Worked problems in binder design: a minibinder against holo-[acyl-carrier-protein] synthase

The target is holo-[acyl-carrier-protein] synthase from an unclassified member of the Pelagibacteraceae, an enzyme that attaches the phosphopantetheine arm to acyl carrier protein. The sequence used may be one domain of it. The site poses a mixed chemical problem. It is built mostly from strands, so greasy side chains such as Ile7, Leu9, Ile114 and Ile118 lie close to polar ones such as His5, Ser105 and Ser116, with charged Glu11, Arg14, Lys56 and Lys80 nearby. A binder must cover the grease, satisfy the polar groups and place its charges sensibly, all at once.

Target sequence: MIIGHGIDLLEIKRVSDIYQKFNDTFVYKYFALDKIDKITPKILSNNFAIKEAFSKSLGLGFRAPCFPKDISVQRDKMGKPEIFPKNELNEYMKEKFGNFLIHVSLSDTKKYSIASVIIEKT

The binder is a 91-residue minibinder. Its starting model has no reliable placement on the target.

Starting design: DDLADELEEVAQLILVALEQNLAQVDPNLEFDGGLEVISNDGRTLVAEVRLKEDGDRVGTIRWTIELDDDSDDDDPDFTITVDARIRPKSQ

Predicted structure:
Amino acid sequence: MIIGHGIDLLEIKRVSDIYQKFNDTFVYKYFALDKIDKITPKILSNNFAIKEAFSKSLGLGFRAPCFPKDISVQRDKMGKPEIFPKNELNEYMKEKFGNFLIHVSLSDTKKYSIASVIIEKT
Amino acid sequence: DDLADELEEVAQLILVALEQNLAQVDPNLEFDGGLEVISNDGRTLVAEVRLKEDGDRVGTIRWTIELDDDSDDDDPDFTITVDARIRPKSQ
């Protein structure tokens, strides 16, 4: 059963402007980055679009308990994005939905990052 | 208009992302035809796609893409609103 869906789009130029204007410490905080080996405007845009789409799929946006820092975005060996909610966000989702799967899809061009997130109750 | 073309590009990107998402959820869900652009005035695009499962129509997905006047406050340059009505087959 699908219990939530969110889509978000980010203009990569806006992310690139932030990335070029500010130091790494600010960029890590602003985008709520986890450990990332390489940072580019496209990677930042893709990860943050995923976080935004996920927050929308919950119907919360970036409001408690769904904060960007608690949304871990990882890649598997094939580069497929995955979301791992952390801390109070994870507990909230387990309490509200029980068992669930988070399906993430990412599409990008030179200009845009688009993320789609579906939450399925199992 | 360059903006109207850009809105259609965004709509196609959404379709690609959604198709990949649906395939993860249920490989028996498929599009019933292609993307239909309902309207596009260069500031607002409305588009939809129909869905089928095992040949039966099971829903539609419609999205509205709007160019934000005040995007710097909350969101990037575009606001995307999705209305998805998907009914699984009864037991």

Every structure here, and every effect on binding, is computed from predicted models of the interface; nothing has been measured.

Problem 1: The first mutant combines three mutations in the binder: Pro76 to Arg in a loop, and Ile80 to Thr and Asp83 to Glu in strand 5. Is this a neutral change as far as binding goes?
Solution: No, it is predicted to be beneficial, and the mutant becomes the best design so far. The starting pose is too uncertain for a before-and-after comparison. In the new model, the backbone of Arg76 hydrogen-bonds to target Glu11. Thr80 hydrogen-bonds to the backbone of Ile7, packs on Leu9 and bonds with Lys56. Glu83 makes no steady contact. Thr offers a hydroxyl that Ile lacks, which may help here, but the three mutations are not separated.

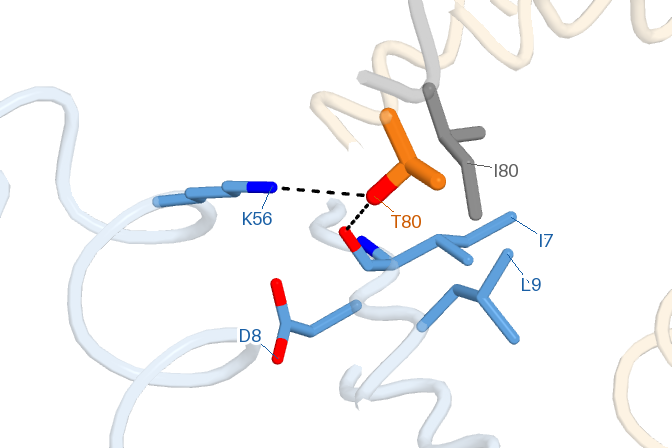
Close-up of Ile80 to Thr, with the old side chain in gray, the new one in orange and target residues Ile7, Asp8, Leu9 and Lys56 in blue. Only one of the repeated predictions is pictured each time, with dashes for its possible hydrogen bonds; the discussion ignores those that don't recur across predictions.

Problem 2: Thr81 of the binder, also in strand 5, is changed to Ser. In terms of binding, is the mutant an improvement or a regression over the best design so far?
Solution: An improvement, by prediction, so Ser81 is carried forward. Thr81 has no steady contact with the target, and Ser81 only grazes Ile7. Elsewhere, binder Trp63 now packs on Ile7. The smaller side chain may let the strand settle slightly differently, but the contacts alone do not establish that.

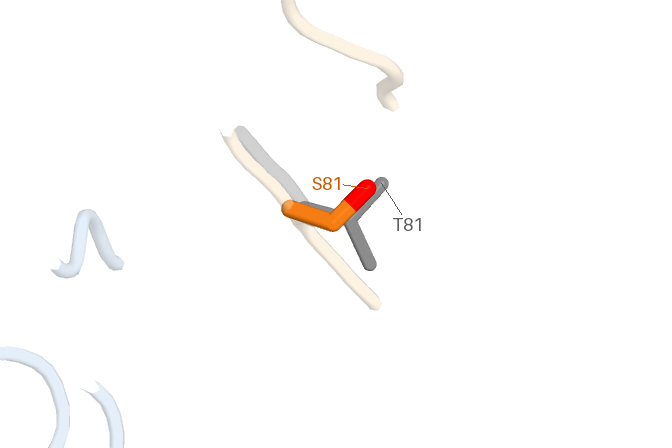
Close-up of Thr81 to Ser, where no target residue is close enough to be drawn.

Problem 3: Three mutations fall in helix 1 of the binder: Leu13 to Glu, Ile14 to Met and Gln20 to Lys. Is binding to the target diminished in this mutant?
Solution: Yes, it is predicted to be diminished, and the best design so far stays. Glu13 keeps the packing of Leu13 on Thr109 and Ile114 and adds a hydrogen bond to Ser107. Met14 still covers Ile7 and Ile114 and reaches Leu9. Lys20, however, loses Gln20's hydrogen bond to Ser105, and contacts from Thr80 to Ile7 and Val82 to Gly6 disappear. Those losses may outweigh the gains, though no single mutation can be blamed.

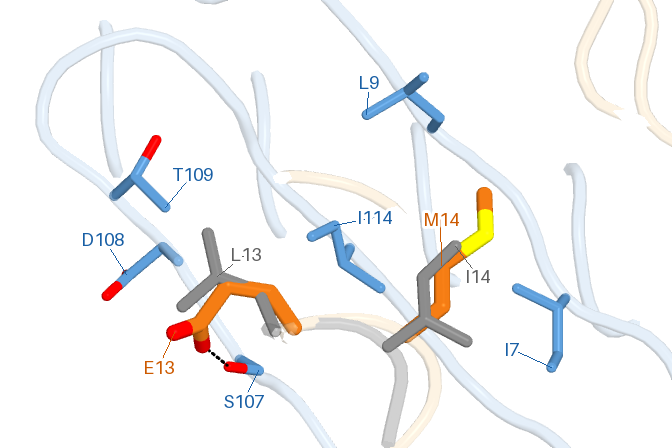
Close-up of Leu13 to Glu and Ile14 to Met, with target residues Ile7, Leu9, Ser107, Asp108, Thr109 and Ile114.

Problem 4: Leu3 becomes Asp and Asn21 becomes Thr, both in helix 1 of the binder. What is the binding verdict on the pair?
Solution: Unfavorable: weaker binding is predicted, and the mutant is set aside. Residue 3 touches nothing steadily in either form. Asn21 hydrogen-bonds to Ser116 and to the backbones of His103 and Val117; Thr21 keeps only the Ser116 bond, while still packing on Ser105, Ser116 and Ile118 and adding Val104. Binder Asp75 also loses its salt bridge with Arg14, and Gln20 its bond to Ser105. The lost polar contacts may explain the result, but the pair is not separated.

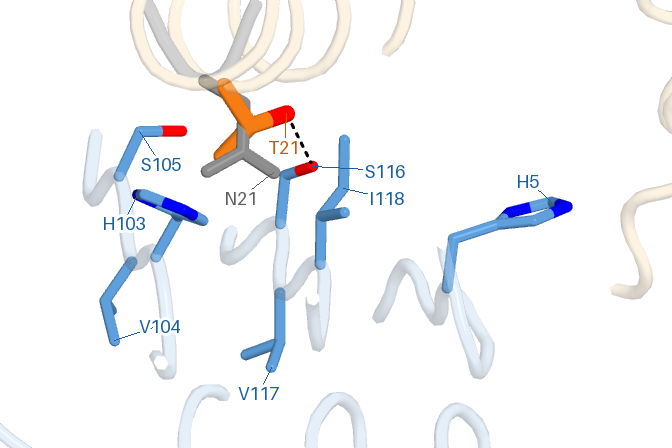
Close-up of Asn21 to Thr, with target residues His5, His103, Val104, Ser105, Ser116, Val117 and Ile118.

Problem 5: The next mutant carries Ile14 to Val in helix 1, Asp74 to Glu in a loop and Phe78 to Tyr in strand 5. Is it a neutral change as far as binding goes?
Solution: No, it is predicted to be strongly detrimental, and the best design so far is kept. Before the change, Ile14 packs on Ile7 and Ile114, the backbone of Asp74 bonds to Lys13, and Phe78 covers Leu9 and Tyr112. Afterwards the model gives no dependable placement, so no new contacts can be read. Val is smaller than Ile, and Tyr adds a polar hydroxyl in a greasy spot; either could contribute.

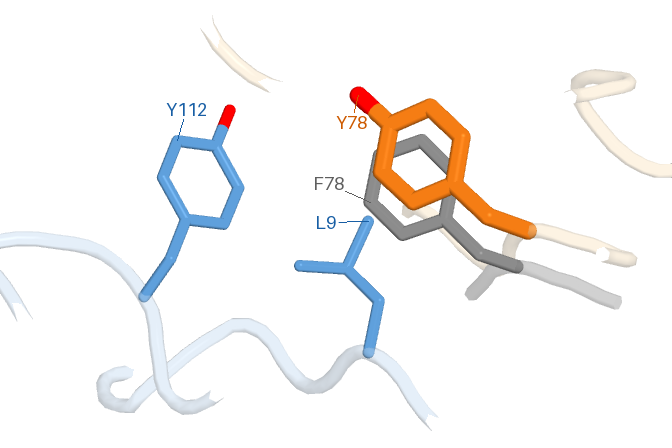
Close-up of Phe78 to Tyr, with target residues Leu9 and Tyr112.

Problem 6: Ala17 to Asn, Gln20 to Ile and Asn21 to Lys are made together in helix 1. In terms of binding, is the mutant an improvement or a regression over the best design so far?
Solution: A regression, and a large one by prediction; none of the three is retained. In the best design so far, the backbone of Ala17 and the side chain of Gln20 both hydrogen-bond to Ser105, while Asn21 bonds to Ser116 and to the backbones of His103 and Val117. The mutant's pose is too uncertain to show what replaces them. Ile20 cannot hydrogen-bond through its side chain, and Lys21 brings a charge beside Ile118, so both are plausible contributors.

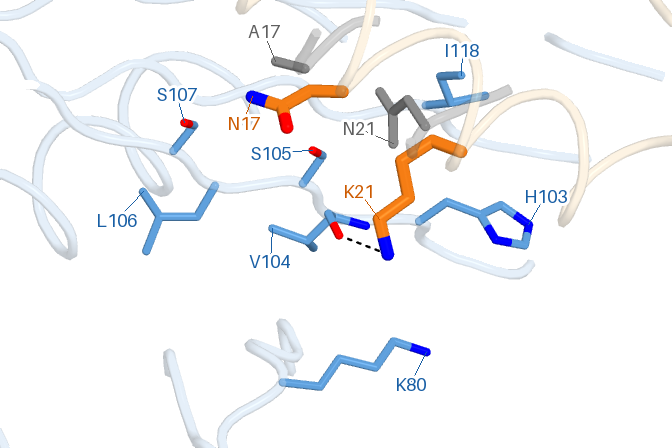
Close-up of Asn21 to Lys and Ala17 to Asn, with target residues Lys80, His103, Val104, Ser105, Leu106, Ser107 and Ile118.

Problem 7: Gln20 to Asn is paired with Asn21 to Thr, at neighboring positions in helix 1. Is binding to the target diminished in this mutant?
Solution: Yes, diminished, according to the prediction, so Gln20 and Asn21 remain. Asn20 merely brushes Ser105, where Gln20 had a hydrogen bond; its shorter side chain may fall short. Thr21 again gives up the two backbone bonds but keeps Ser116. Leu22 gains packing on Ile118, while Trp63 and Thr80 both lose theirs on Ile7.

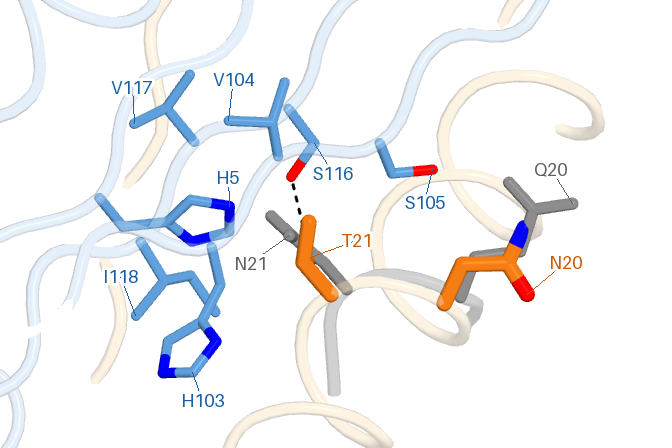
Close-up of Asn21 to Thr and Gln20 to Asn, with target residues His5, His103, Val104, Ser105, Ser116, Val117 and Ile118.

Problem 8: Asn21 to Thr appears once more, now with Ala84 to Ser in strand 5. What is the binding verdict?
Solution: Favorable: much stronger binding is predicted, and this mutant becomes the best design so far. Thr21 makes the same contacts as before, packing on Val104, Ser105, Ser116 and Ile118 and bonding to Ser116. Ala84 has no steady contact, whereas Ser84 hydrogen-bonds to His5. Leu22 also packs on Ile118, although Gln20 loses its bond to Ser105. The new hydroxyl beside a polar His may help, but Ser84 is never tested without Thr21.

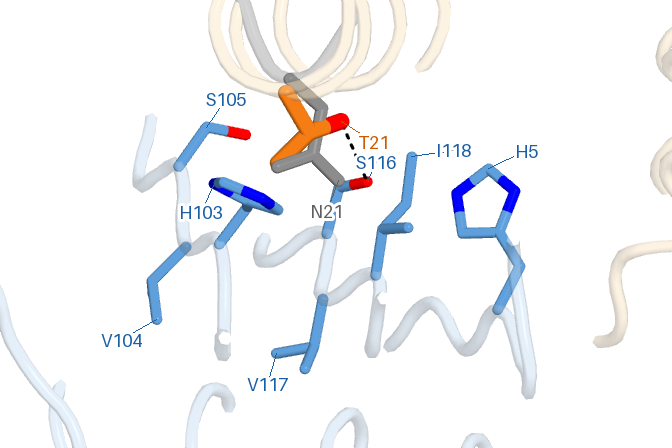
Close-up of Asn21 to Thr, with target residues His5, His103, Val104, Ser105, Ser116, Val117 and Ile118.

Problem 9: In strand 5, Phe78 becomes Gly and Ser81 returns to Thr. Is this a neutral change as far as binding goes?
Solution: No, it is predicted to be strongly detrimental, and Phe78 and Ser81 stay. Phe78 packs on Leu9 and Tyr112, while Ser81 only skims Ile7. The mutant has no pose worth reading. Gly has no side chain with which to cover Leu9 and Tyr112, a likely reason for much of the loss.

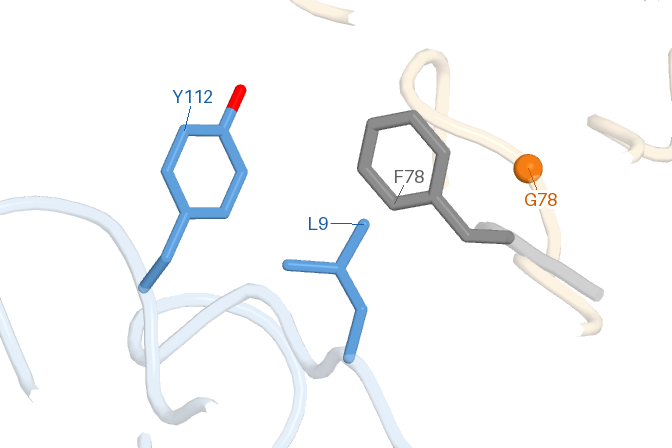
Close-up of Phe78 to Gly, the variant laid onto the earlier design's pose, with target residues Leu9 and Tyr112.

Problem 10: Ile14 to Val and Thr21 to Arg are combined in helix 1. In terms of binding, is the mutant an improvement or a regression over the best design so far?
Solution: A regression, predicted to be large, so both original residues are kept. Ile14 packs on Ile7; Thr21 packs on Val104, Ser105, Ser116 and Ile118 and bonds to Ser116. With the mutations, the predicted placement falls apart. Arg is long and charged where a small Thr sits, which may be hard to accommodate, though Val14 may share the blame.

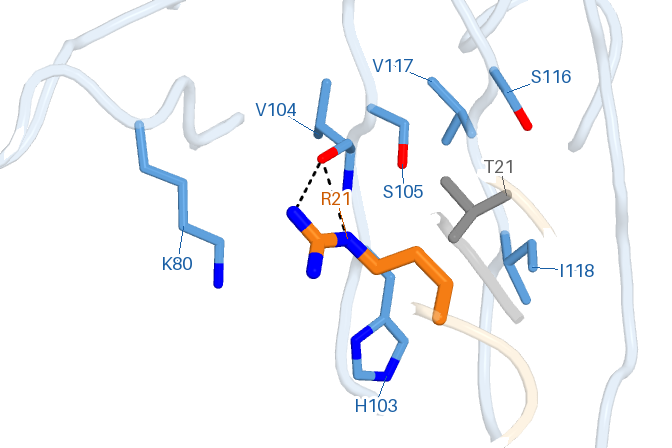
Close-up of Thr21 to Arg, with target residues Lys80, His103, Val104, Ser105, Ser116, Val117 and Ile118.

Problem 11: Glu6 to Tyr, Leu13 to Glu and Thr21 to Tyr are all introduced in helix 1. Is binding to the target diminished in this mutant?
Solution: Yes, it is predicted to be greatly diminished, and the best design so far is unchanged. Glu6 forms a salt bridge with Lys111 and a hydrogen bond to Tyr112, Leu13 packs on Thr109 and Ile114, and Thr21 holds Ser116. No confident set of contacts replaces these. Tyr6 cannot supply the negative charge that pairs with Lys111, one probable cost among three mixed changes.

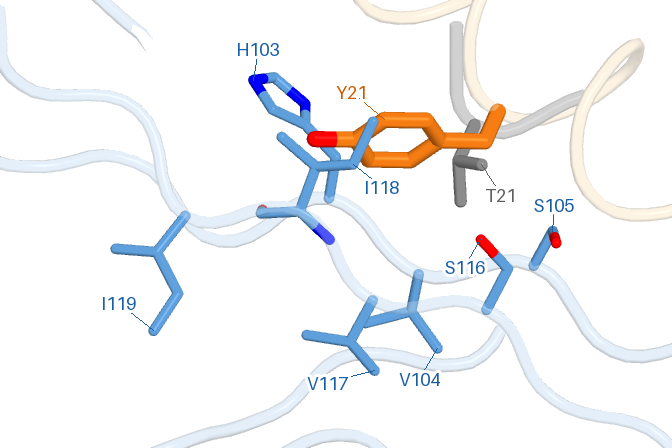
Close-up of Thr21 to Tyr, the variant laid onto the earlier design's pose, with target residues His103, Val104, Ser105, Ser116, Val117, Ile118 and Ile119.

Problem 12: Two helix 1 glutamines, Gln20 and Gln24, both become Asp. What is the binding verdict?
Solution: Unfavorable: weaker binding is predicted, and both glutamines remain. Asp20 gains a hydrogen bond to Ser105, which Gln20 now only grazes. Asp24 trades a hydrogen bond to Lys80 for a salt bridge and still packs on His103, but loses the bond from Gln24 to the backbone of Val104. That loss, with a shorter side chain, may matter; otherwise the contacts look respectable and do not fully explain the result.

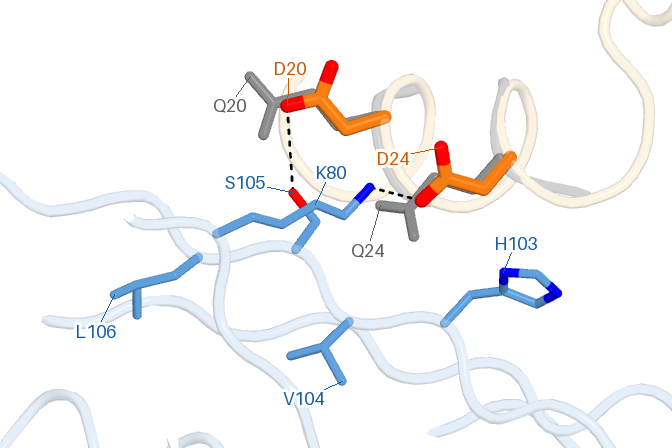
Close-up of Gln24 to Asp and Gln20 to Asp, with target residues Lys80, His103, Val104, Ser105 and Leu106.

Problem 13: Ile14 to Trp and Ala17 to Arg in helix 1 join Thr80 to Trp in strand 5. Is this a neutral change as far as binding goes?
Solution: No, it is predicted to be strongly detrimental, and the mutant is dropped. Ile14 packs on Ile7, the backbone of Ala17 bonds to Ser105, and Thr80 bonds to Lys56 and the backbone of Ile7. The mutant has no trustworthy pose. All three replacements are much larger than the originals, so crowding is a reasonable suspicion.

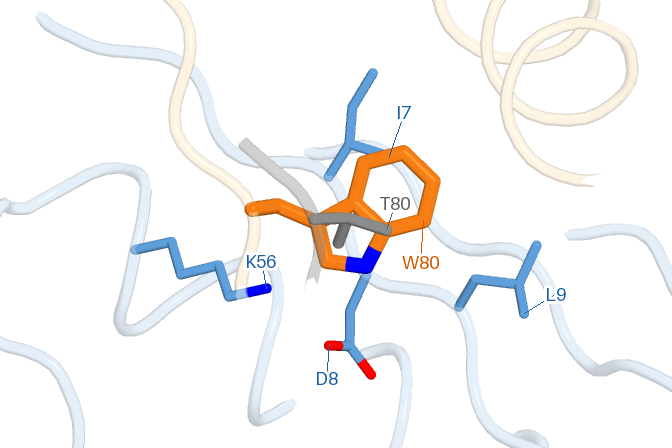
Close-up of Thr80 to Trp, with target residues Ile7, Asp8, Leu9 and Lys56.

Problem 14: Asp75, in a loop of the binder, becomes Asn. In terms of binding, is the mutant an improvement or a regression over the best design so far?
Solution: Neither; it is predicted to perform about on par, and Asp75 is retained. Asp75 sits near the like charges of target Glu11 and the binder's own Asp17 does not exist at that position, sorry, that last sentence is wrong: Asp17 belongs to the target. It should read: Asp75 sits near two like charges, target Glu11 and target Asp17. Asn75 removes the negative charge but only brushes Glu11 and Arg14. Easing the repulsion may be offset by having little new contact to show for it.

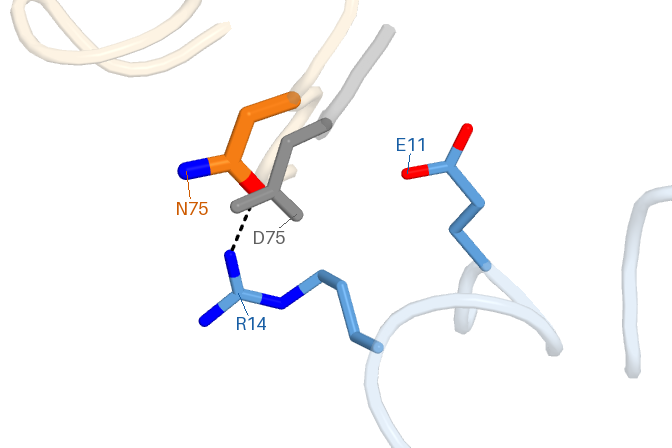
Close-up of Asp75 to Asn, with target residues Glu11 and Arg14.

Problem 15: Leu18, in helix 1, becomes Lys. Is binding to the target diminished in this mutant?
Solution: Yes, it is predicted to be greatly diminished, and Leu18 stays. Leu18 lightly touches His5, Ile7 and Ser116. Lys18 hydrogen-bonds to His5 and Ser116, and Gln20 regains its bond to Ser105, so the contact picture looks richer than the outcome. A likely reason is the cost of placing a charge beside greasy Ile7, which the new bonds do not repay.

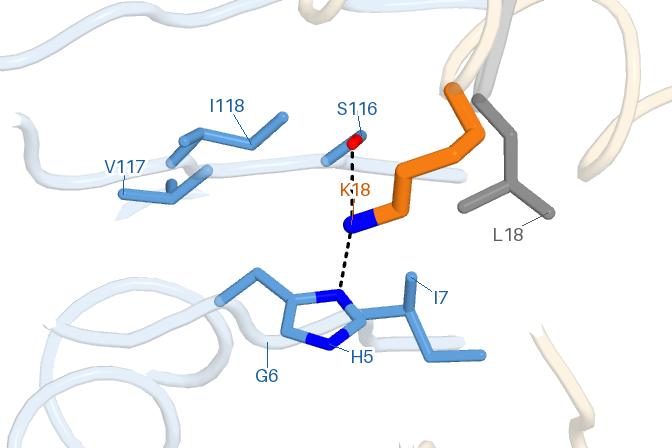
Close-up of Leu18 to Lys, with target residues His5, Gly6, Ile7, Ser116, Val117 and Ile118.

Problem 16: Ile86, in strand 5, becomes Asp. What is the binding verdict?
Solution: Unfavorable: much weaker binding is predicted, and Ile86 is kept. Ile86 makes only light contact with Ile2, yet the mutant loses its confident pose. A negative charge is poorly suited to a greasy neighbor, and this single mutation is the only change.

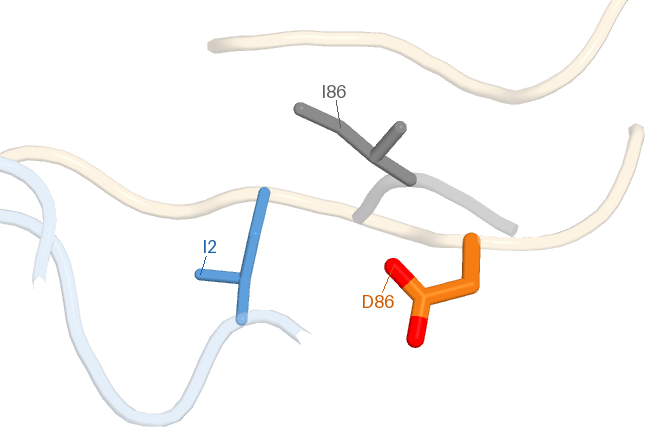
Close-up of Ile86 to Asp, the variant laid onto the earlier design's pose, with target residue Ile2.

Problem 17: Ala17, in helix 1, becomes Tyr. Is this a neutral change as far as binding goes?
Solution: No, it is predicted to be strongly detrimental, so Ala17 remains. The backbone of Ala17 hydrogen-bonds to Ser105. Tyr17 loses that bond, though it packs on Ser105, Leu106 and Ser107 and bonds to Ser107. Leu13 loses its packing on Thr109, and Thr21 its packing on Val104 and Ser105. The bulky ring probably disturbs its neighbors more than its own contacts repay.

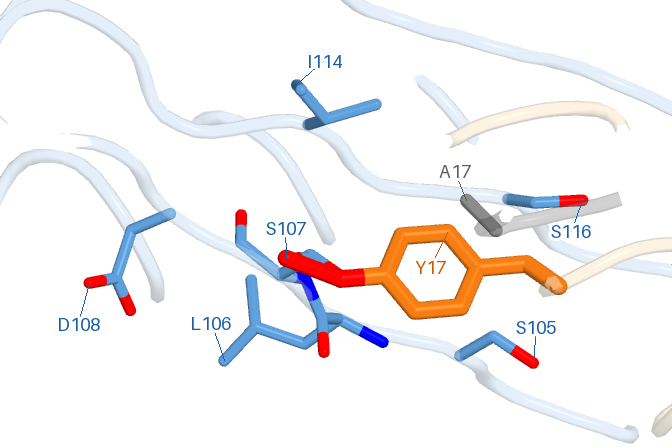
Close-up of Ala17 to Tyr, with target residues Ser105, Leu106, Ser107, Asp108, Ile114 and Ser116.

Problem 18: Asp77, in strand 5, becomes Arg. In terms of binding, is the mutant an improvement or a regression over the best design so far?
Solution: A regression, by prediction, and Asp77 is kept. Asp77 forms a salt bridge with Arg14. Arg77 still packs there but sets positive against positive, a likely cause of the loss. Arg76 also stops packing on Glu11, while Ile61 gains packing on His5.

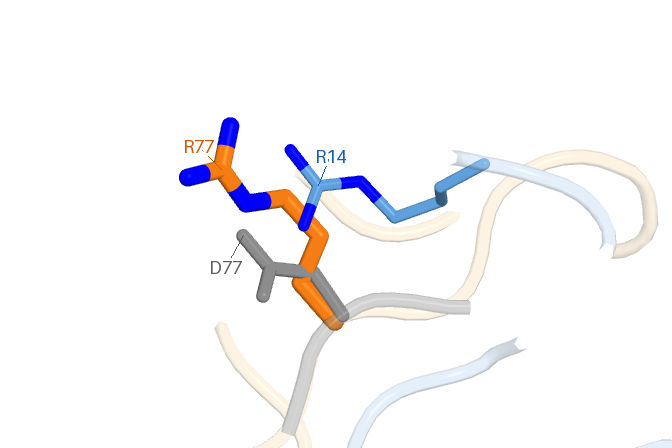
Close-up of Asp77 to Arg, with target residue Arg14.

Problem 19: Leu18 to Ile in helix 1 is combined with Glu53 to Leu in strand 3 and Ile65 to Val in strand 4. Is binding to the target diminished in this mutant?
Solution: No; it is predicted to be enhanced, and all three mutations are carried forward. Ile18 packs firmly on His5, where Leu18 only skimmed His5, Ile7 and Ser116. Residue 53 has no steady contact in either form, and residue 65 touches Leu9 lightly in both. Ile61 also gains packing on His5. Keeping position 18 greasy suits this spot, but the three mutations are not separated.

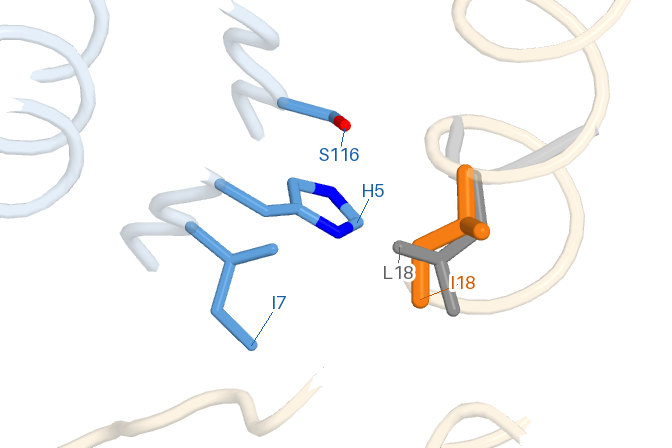
Close-up of Leu18 to Ile, with target residues His5, Ile7 and Ser116.

This last mutant is the overall best, and its interface is modelled with confidence. It is predicted to bind far better than the starting design.

Final design: DDLADELEEVAQLILVAIEQTLAQVDPNLEFDGGLEVISNDGRTLVAEVRLKLDGDRVGTIRWTVELDDDSDDDDRDFTTSVESRIRPKSQ

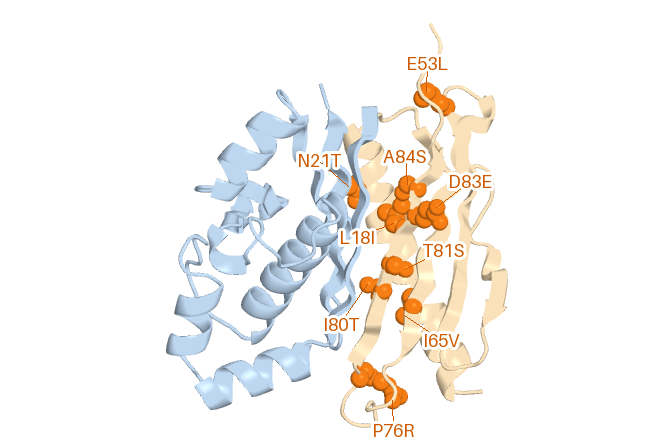
The whole final complex, with the target in pale blue, the binder in pale orange and the side chains that differ from the start as orange spheres.

What does this target want from a binder? The predictions favor a helix and a strand that share the work. In helix 1, position 14 favors Ile against Ile7: both mutants with Val and the one with Trp fare far worse, though always alongside other changes. Position 17 favors small Ala, whose backbone bonds to Ser105; Tyr alone is strongly unfavorable. Position 18 favors a greasy side chain and not Lys. Position 21 accepts Thr in the best design, bonded to Ser105 and Ser116, but Thr also appears in two losing pairs, so its own value is unsettled. Gln24 serves Lys80 and the backbone of Val104, and Glu6 pairs with Lys111.

In strand 5, Phe78 covers Leu9 and Tyr112, and neither mutant that replaces it, with Tyr or Gly, holds up. Thr80 suits Ile7 and Lys56, Ser84 suits His5, and Asp77 suits Arg14. Ile86 favors staying greasy beside Ile2.

The predictions advise against charge in greasy spots, like charge facing Arg14 and bulk at position 17. They also warn that a new hydrogen bond is not enough when the surroundings suffer, as Lys18 shows. Where mutations came only in combination, the lesson remains provisional.